Side-chain edits in a nanobody directed at a FeoA domain protein

The target is a FeoA domain-containing protein from Arsenicicoccus, with the sequence: MPSLEDRVPLGSAPLRAPARVVEVVAAAAPRRRLAELGLRPGAVVQARSRTSGGGRVVAVDGSRIALDRATVSGLIVELADAELADVELTDVEGSAR

The starting nanobody, numbered sequentially rather than by an antibody scheme, is: QVKLEESGGGLVQAGRSLRLSCAASEHLDNLIWMGWFRQAPGKERESVAVIIVPSGRTSYADSVKGRFTISRDNAKKTLYLQMNSLKPEDTAVYYCAAVSYEYPGEQSWGQGTQVTVSS

Computed backbone of the complex, before any changes:
Amino acid sequence: MPSLEDRVPLGSAPLRAPARVVEVVAAAAPRRRLAELGLRPGAVVQARSRTSGGGRVVAVDGSRIALDRATVSGLIVELADAELADVELTDVEGSAR
Amino acid sequence: QVKLEESGGGLVQAGRSLRLSCAASEHLDNLIWMGWFRQAPGKERESVAVIIVPSGRTSYADSVKGRFTISRDNAKKTLYLQMNSLKPEDTAVYYCAAVSYEYPGEQSWGQGTQVTVSS
Repeated sequence: MPSLEDRVPLGSAPLRAPARVVEVVAAAAPRRRLAELGLRPGAVVQARSRTSGGGRVVAVDGSRIALDRATVSGLIVELADAELADVELTDVEGSAR
Repeated sequence: QVKLEESGGGLVQAGRSLRLSCAASEHLDNLIWMGWFRQAPGKERESVAVIIVPSGRTSYADSVKGRFTISRDNAKKTLYLQMNSLKPEDTAVYYCAAVSYEYPGEQSWGQGTQVTVSS
């Protein structure tokens, strides 16, 4: 088990490096919505880029999701080992579902 | 913000070694993490090796495990990347990066150092 010293908020995590969610610090309703997007303990995520206002574009489950500063401060992660493979993100735009 | 400066890149034959250095403008204990990233032509920048400063825990890309070693020297405020058994696929601009406790939402980057591995 990684120690607590290995945990960082996603907003402080290295960009373009895989990380594993270990805790989601949020109120119950936002936490449920994050879980529906795949942002739950055990998920492997990657902060790809910054948004204005201090948020992050996060890759999870083959999708990219923009998250604000408050949200990424509550997504507590630990670094994961990862292949240097291109993560091919599917840009399936045009479908509401 | 911490200033980072890489050195040690160059042209080397496959199978040989290089050591990269990254000098930081402040004590490394001020940093949450430091790491090495690389960007090959036509590709996105990607992580190579990262060290979490308080714990010393390291993380490596699978493609470099067993060949590359990240380390640091606190007295010299310097991060290292020892790159052994280099392959042409390791050819890239290598960047040092870090996030400090003072600016925890901002990732600092060095200017990059070119590593070219010839067959």

All structures and effects on binding described here are computed, not measured.

The first design carries G105A in CDR3, where the binder's Gly105 hydrogen-bonds through its backbone to target Arg56. The edit is predicted to render the binder less sticky toward the target than the starting design, which remains the incumbent. The variant cannot be placed reliably on the target, and the contacts do not explain why a methyl group should cost this much.

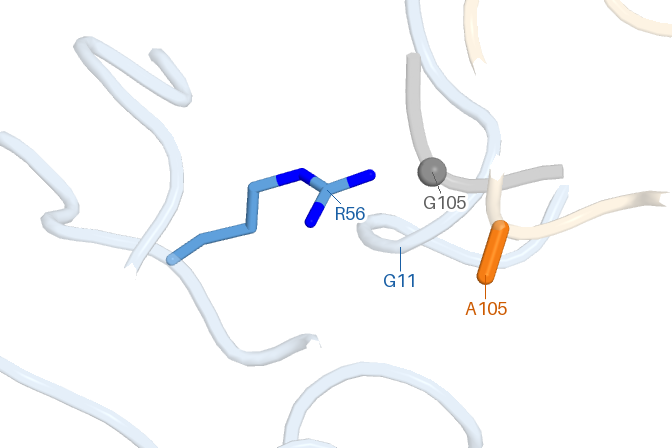
G105A beside target Gly11 and Arg56, with the old side chain in gray, the new one in orange and target residues in blue. Only one of the repeated predictions is pictured each time, with dashes for its possible hydrogen bonds; only those that persist from model to model count as bonds in the text.

G105L puts a larger side chain on the same backbone link to target Arg56. In terms of predicted binding, it is neither a gain nor a loss relative to the incumbent, and it is not kept. Leu105 preserves the hydrogen bond and rests against target Gly11 and Arg69, while the binder's Asp62 loses touch with target Glu83. There appears to be room here, so crowding is an unlikely explanation for the alanine result.

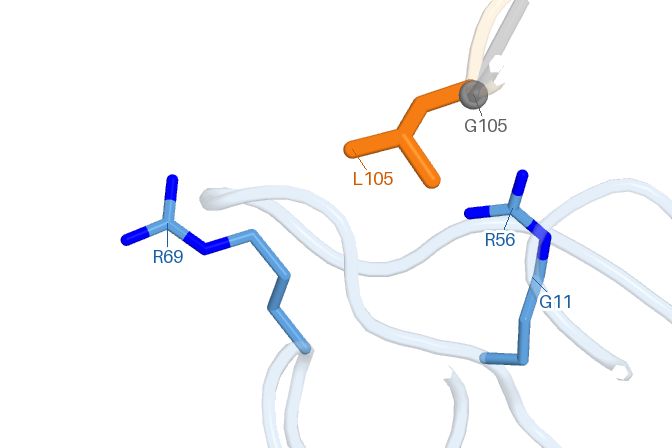
G105L with target Gly11, Arg56 and Arg69.

I52R/V99I/P104L spans two binder loops. In CDR2, Ile52 lies against target Leu79; in CDR3, Val99 grazes target Ser12 and the backbone of Pro104 hydrogen-bonds to it. Predicted affinity falls far below the incumbent's, and no dependable binding geometry emerges. A charge beside a leucine or the loss of proline's rigidity could be responsible, but this design cannot separate them.

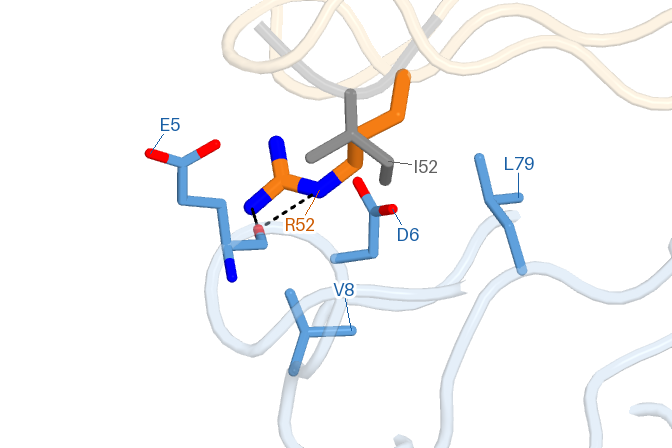
I52R with target Glu5, Asp6, Val8 and Leu79.

R57K/V99A/G105D alters the binder's Arg57, a CDR2 residue salt-bridged to target Asp6, along with Val99 near target Ser12 and Gly105 at target Arg56. The variant seems, by prediction, to bind about as strongly as the incumbent, which stays. Lys57 only brushes Asp6, Ala99 remains marginal, and the backbone of Asp105 bonds to both target Arg50 and Arg56. Elsewhere, binder Glu46 pairs with target Arg48, binder Gln107 meets target Pro14, and binder Asp62 leaves the like-charged target Glu83. These changes may offset the lost salt bridge.

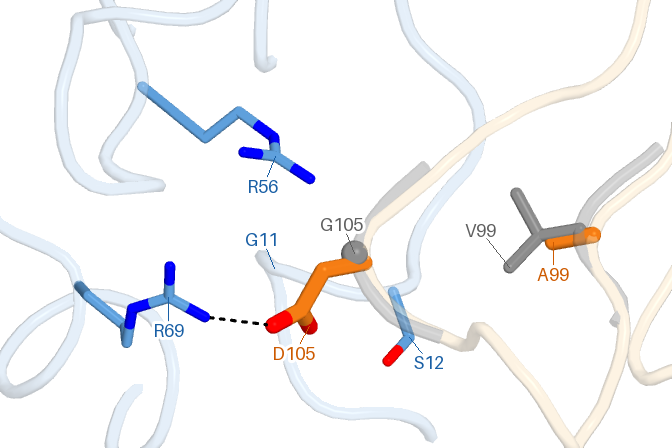
G105D and V99A with target Gly11, Ser12, Arg56 and Arg69.

I52K/G105Y/Q107M replaces the binder's Ile52 at target Leu79, Gly105 at target Arg56, and Gln107, a CDR3 residue that leans on target Leu15 and hydrogen-bonds to its backbone. Under these edits, predicted binding is far worse than the incumbent's, and the placement becomes uncertain. A positive charge again faces Leu79, and methionine lacks glutamine's hydrogen-bonding amide, though no one edit can be blamed.

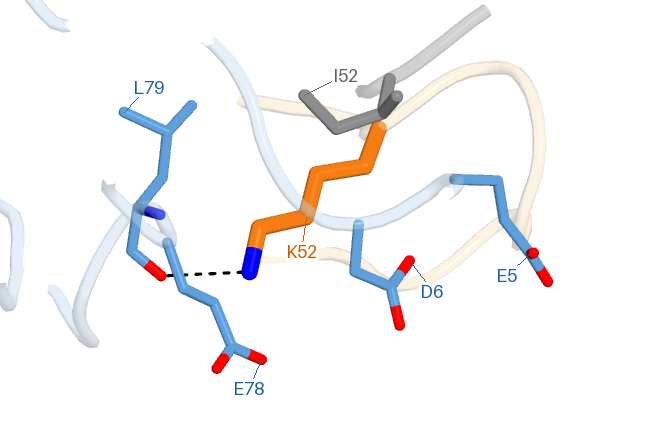
I52K with target Glu5, Asp6, Glu78 and Leu79.

R57Y changes only the binder arginine that pairs with target Asp6. With this edit, binding is expected to decrease sharply relative to the incumbent, and no convincing complex forms. Lysine was tolerated here, in combination and without the salt bridge, which suggests that a flexible, positive side chain suits this acidic stretch better than a neutral ring.

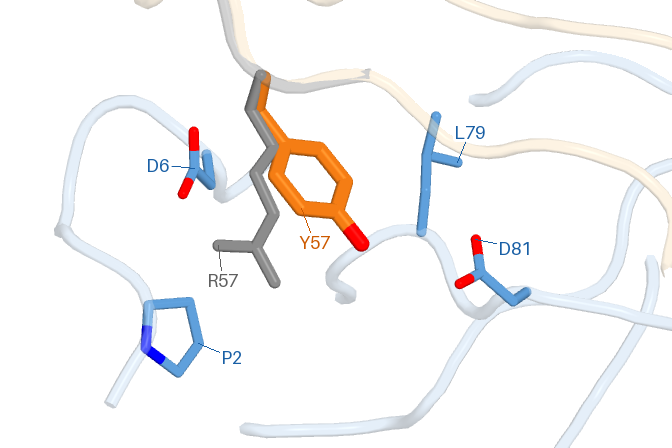
R57Y laid onto the earlier design's pose, with target Asp6, Leu79 and Asp81.

P104L is next made alone, at the binder proline whose backbone bonds to target Ser12. It renders the binder far less sticky than the incumbent in the prediction, with no settled position on the target. Proline restricts the backbone and may hold CDR3 in the shape this bond requires. The edit is enough to account for the result of I52R/V99I/P104L, which therefore says little about the other two positions.

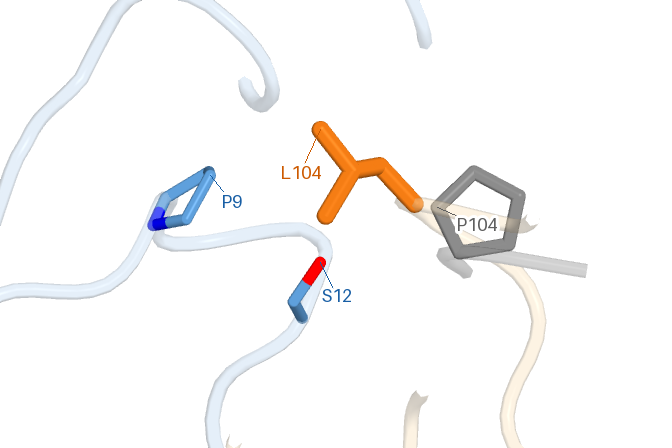
P104L with target Pro9 and Ser12.

I32Y/P104Y/Q107W places aromatic rings at the binder's Ile32, which touches target Val8 from CDR1, at Pro104 beside target Ser12, and at Gln107 beside target Leu15. For predicted binding, this is a large step backward from the incumbent, and the arrangement of the complex is unresolved. Losing the proline may suffice, although the added bulk could also contribute.

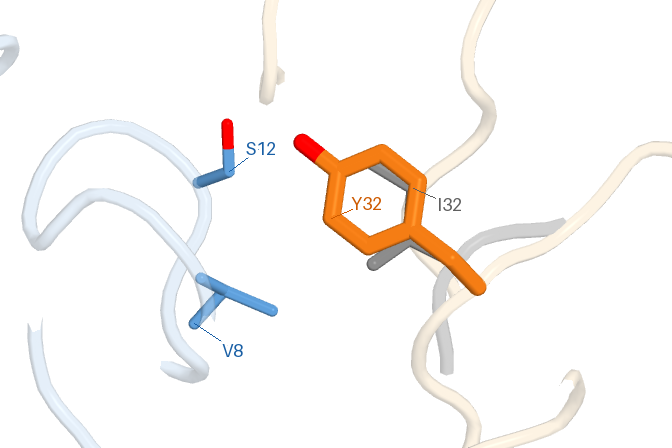
I32Y laid onto the earlier design's pose, with target Val8 and Ser12.

P54L/S55F/V99Q involves the binder's Pro54, which skims target Glu5, its CDR2 neighbour Ser55, which touches Glu5 and hydrogen-bonds to target Asp6, and Val99 near target Ser12. Computed affinity is greatly decreased relative to the incumbent, and no trustworthy pose is found. Phenylalanine offers no hydrogen-bond donor to the nearby carboxylates, a plausible but unisolated cause.

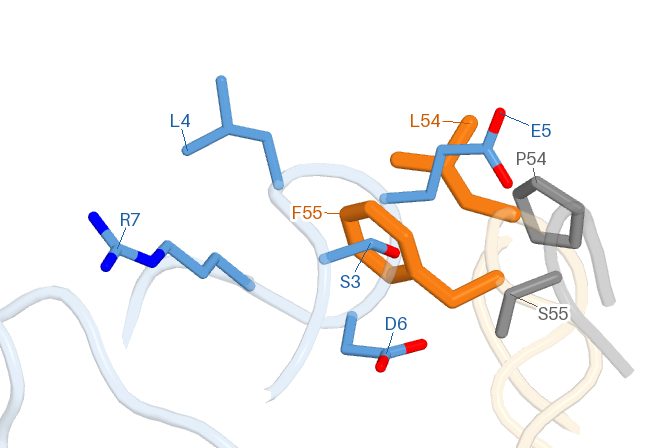
S55F and P54L laid onto the earlier design's pose, with target Ser3, Leu4, Glu5, Asp6 and Arg7.

Q107D substitutes the binder glutamine that contacts both the side chain and backbone of target Leu15. The modelled variant seems to bind less strongly than the incumbent, and its position is uncertain. Aspartate is a carbon shorter than glutamine and may be unable to reach along Leu15 or to polar partners around it.

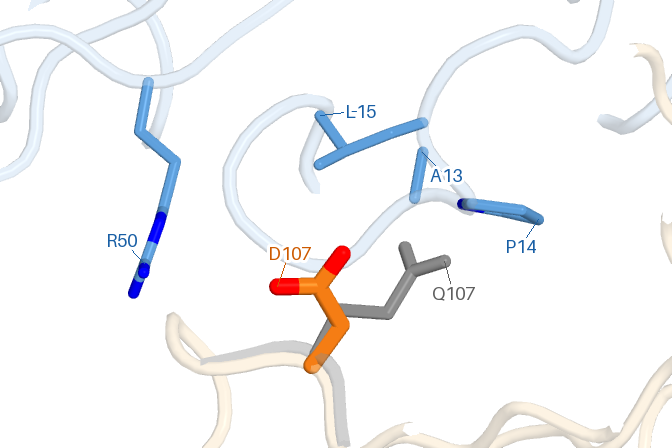
Q107D laid onto the earlier design's pose, with target Ala13, Pro14, Leu15 and Arg50.

L28I/I32F/G105S changes the binder's Leu28, a CDR1 residue with no lasting target contact, Ile32 at target Val8, and Gly105 at target Arg56. Binding under these edits is predicted to be far worse than the incumbent's, with no reliable placement. A ring may fit poorly at position 32, or serine may behave as alanine did at 105; the contacts cannot decide.

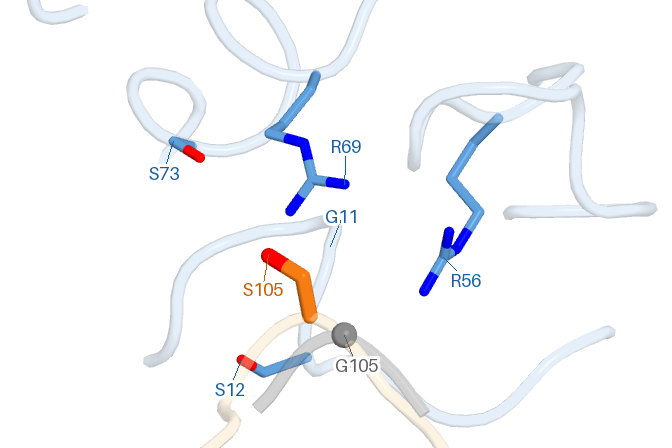
G105S with target Gly11, Ser12, Arg56 and Arg69.

S59E/G105E/E106R begins at the binder's Ser59 in CDR2, which touches target Leu79 and hydrogen-bonds to target Asp81 and the backbone of target Ala80. It also replaces Gly105 at target Arg56 and Glu106 at the fringe of target Arg50. Binding is expected to drop far below the incumbent's, and the pose is left undetermined. Repulsion may contribute, since Glu59 would approach an aspartate and Arg106 another arginine.

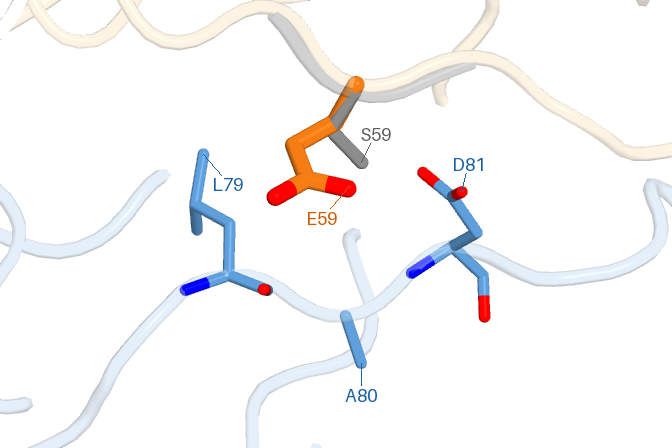
S59E laid onto the earlier design's pose, with target Leu79, Ala80 and Asp81.

W33S edits the binder's CDR1 tryptophan, which covers target Ala13 and Pro14 and hydrogen-bonds to the backbone of target Ser12. The prediction makes the binder far less sticky than the incumbent and gives no credible complex. Serine probably cannot replace the indole, which supplies a broad nonpolar face and a hydrogen-bond donor together.

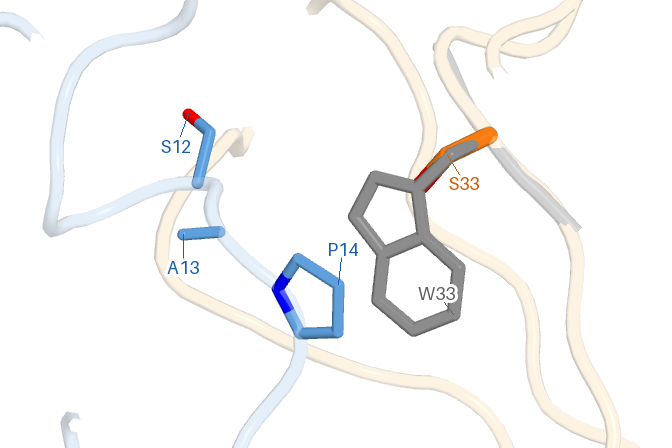
W33S laid onto the earlier design's pose, with target Ser12, Ala13 and Pro14.

I52M/T58V/Q107E changes the binder's Ile52 at target Leu79, Thr58, a CDR2 residue that grazes target Asp81, and Gln107 at target Leu15. In terms of predicted binding, it is an improvement and becomes the incumbent. The pose shifts, and Met52 now reaches target Asp6, Val8 and Pro14 as well as Leu79. Val58 lies against target Glu83, their backbones hydrogen-bonded, and binder Tyr60 also meets Glu83. The binder's Arg57 gives up its close contact with Asp6 and bonds to the backbone of target Ala82. Glu107 stays on Leu15 and forms salt bridges with target Arg50 and Arg56.

A flexible nonpolar chain plausibly fills the patch around Leu79 better, and glutamate may have the reach that aspartate lacked. The credit belongs to the edits jointly, and all are carried forward.

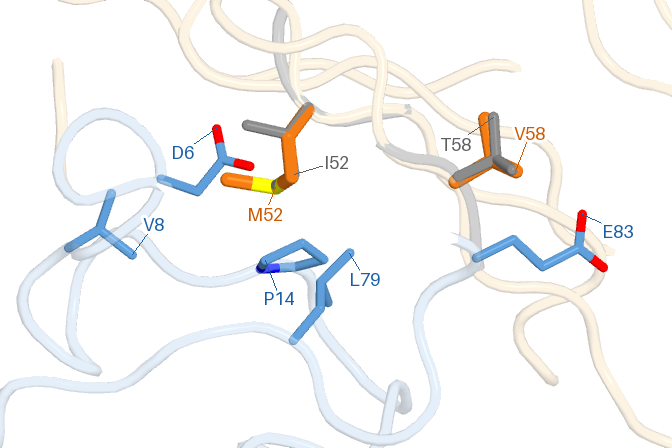
I52M and T58V, with the old binder laid onto the new pose, beside target Asp6, Val8, Pro14, Leu79 and Glu83.

S59N revisits the binder's Ser59, which in the shifted pose simply rests on target Leu79. Predicted affinity is increased relative to the incumbent, and the edit is kept. Asn59 touches target Pro18 as well as Leu79 and hydrogen-bonds to the backbone of target Ala80 and Asp81. Binder Phe37 and Val50 also settle against target Leu15 and Leu79, respectively. The neutral amide probably spans a gap that serine no longer bridges, without bringing negative charge to an acidic loop.

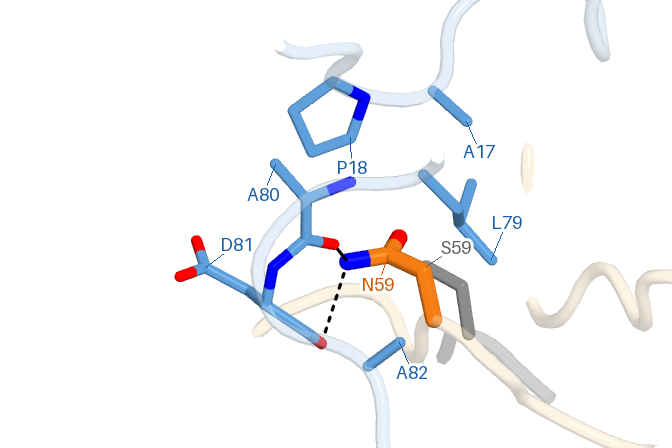
S59N with target Pro18, Leu79, Ala80 and Asp81.

G105L returns on this new background, where the binder's Gly105 still bonds to target Arg56. The variant seems to bind about as strongly as the incumbent in the model and is not retained. Leu105 touches target Gly11, and its backbone bonds to target Arg50 as well as Arg56. As before, extra contact here brings no evident gain.

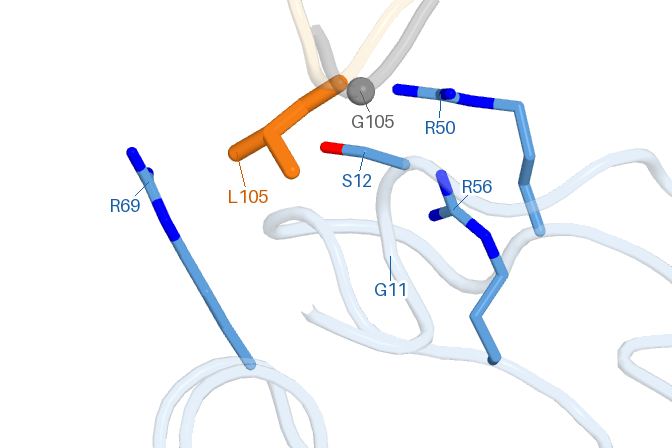
G105L with target Gly11, Arg50, Arg56 and Arg69.

P54S/S55R/G105L combines that edit at target Arg56 with changes to the binder's Pro54, in slight contact with target Glu5 and Asp6, and Ser55, hydrogen-bonded to Asp6. Under these edits, predicted binding is better, and the design becomes the incumbent with all of them. Arg55 lies along Glu5 and Asp6, forms a salt bridge with Asp6 and bonds to the backbone of target Ser3. Ser54 hardly touches the target, and Leu105 repeats its previous contacts. Binder Arg57 gains a salt bridge to Glu5, while Asn59 loses its bond to target Asp81.

Since G105L alone made no difference, the gain probably comes from the CDR2 pair. Arginine complements the target's acidic N-terminal segment, although a contribution from removing the proline cannot be excluded.

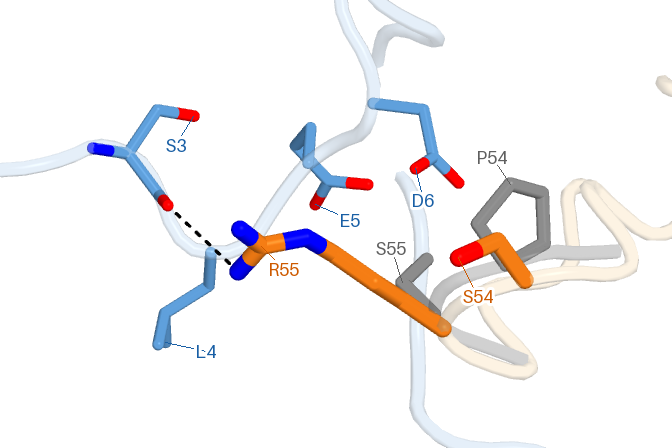
S55R and P54S with target Ser3, Leu4, Glu5 and Asp6.

R57A/L105R/E107R alters the binder's Arg57, which pairs with target Glu5 and contacts target Ala82 and Glu83, Leu105 beside target Gly11, Arg50 and Arg56, and Glu107, which touches target Leu15 and pairs with Arg50. Binding is expected to decrease greatly relative to the incumbent, and no dependable pose remains. The edits remove salt bridges and bring arginines toward a basic surface, so mismatched charge is a likely cause, though their shares are unknown.

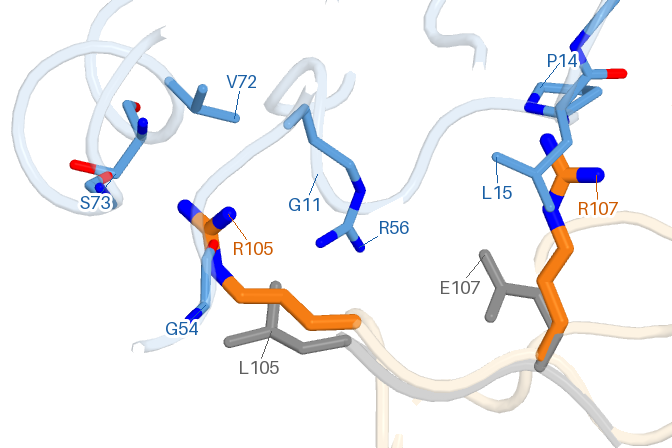
L105R and E107R laid onto the earlier design's pose, with target Gly11, Leu15, Arg56 and Arg69.

The best design overall thus carries I52M/P54S/S55R/T58V/S59N/G105L/Q107E. It is predicted to bind far better than the starting nanobody, through a confidently modelled interface, and its sequence is: QVKLEESGGGLVQAGRSLRLSCAASEHLDNLIWMGWFRQAPGKERESVAVIMVSRGRVNYADSVKGRFTISRDNAKKTLYLQMNSLKPEDTAVYYCAAVSYEYPLEESWGQGTQVTVSS

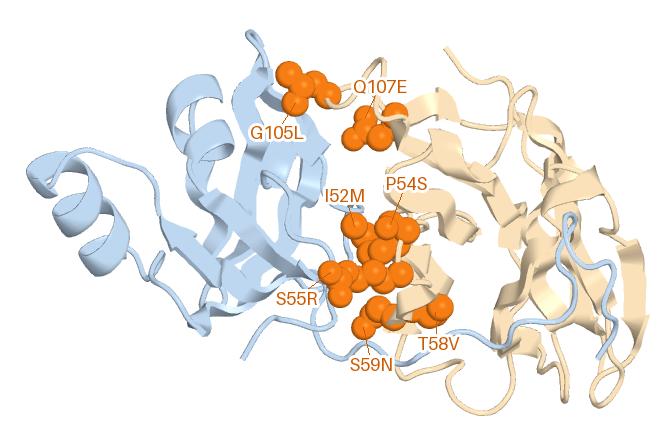
The final complex, with the target in pale blue, the binder in pale orange and the side chains that differ from the start as orange spheres.

The predictions favor a binder with a nonpolar centre and opposite charges on its flanks. At the centre, they favor Trp33 over target Ala13 and Pro14, Pro104 at target Ser12, and a flexible nonpolar residue such as Met52 between target Val8, Pro14 and Leu79. On the acidic side, they favor long positive side chains at binder positions 55 and 57, facing target Glu5 and Asp6, with neutral Asn59 and Val58 along the target loop from Leu79 to Ala85. On the basic side, they favor glutamate at binder position 107, touching target Leu15 and pairing with target Arg50, while framework Glu44 pairs with target Arg48 and Arg64. Binder position 105 contributes backbone hydrogen bonds and accepts glycine or leucine about equally.

Single edits argue against serine at binder position 33, tyrosine at 57, leucine at 104, alanine at 105 and aspartate at 107. Less certainly, because the evidence comes from combined edits, the predictions disfavor positive charge at 52 or along 105 to 107, negative charge at 59, and aromatic rings at 32 and 55.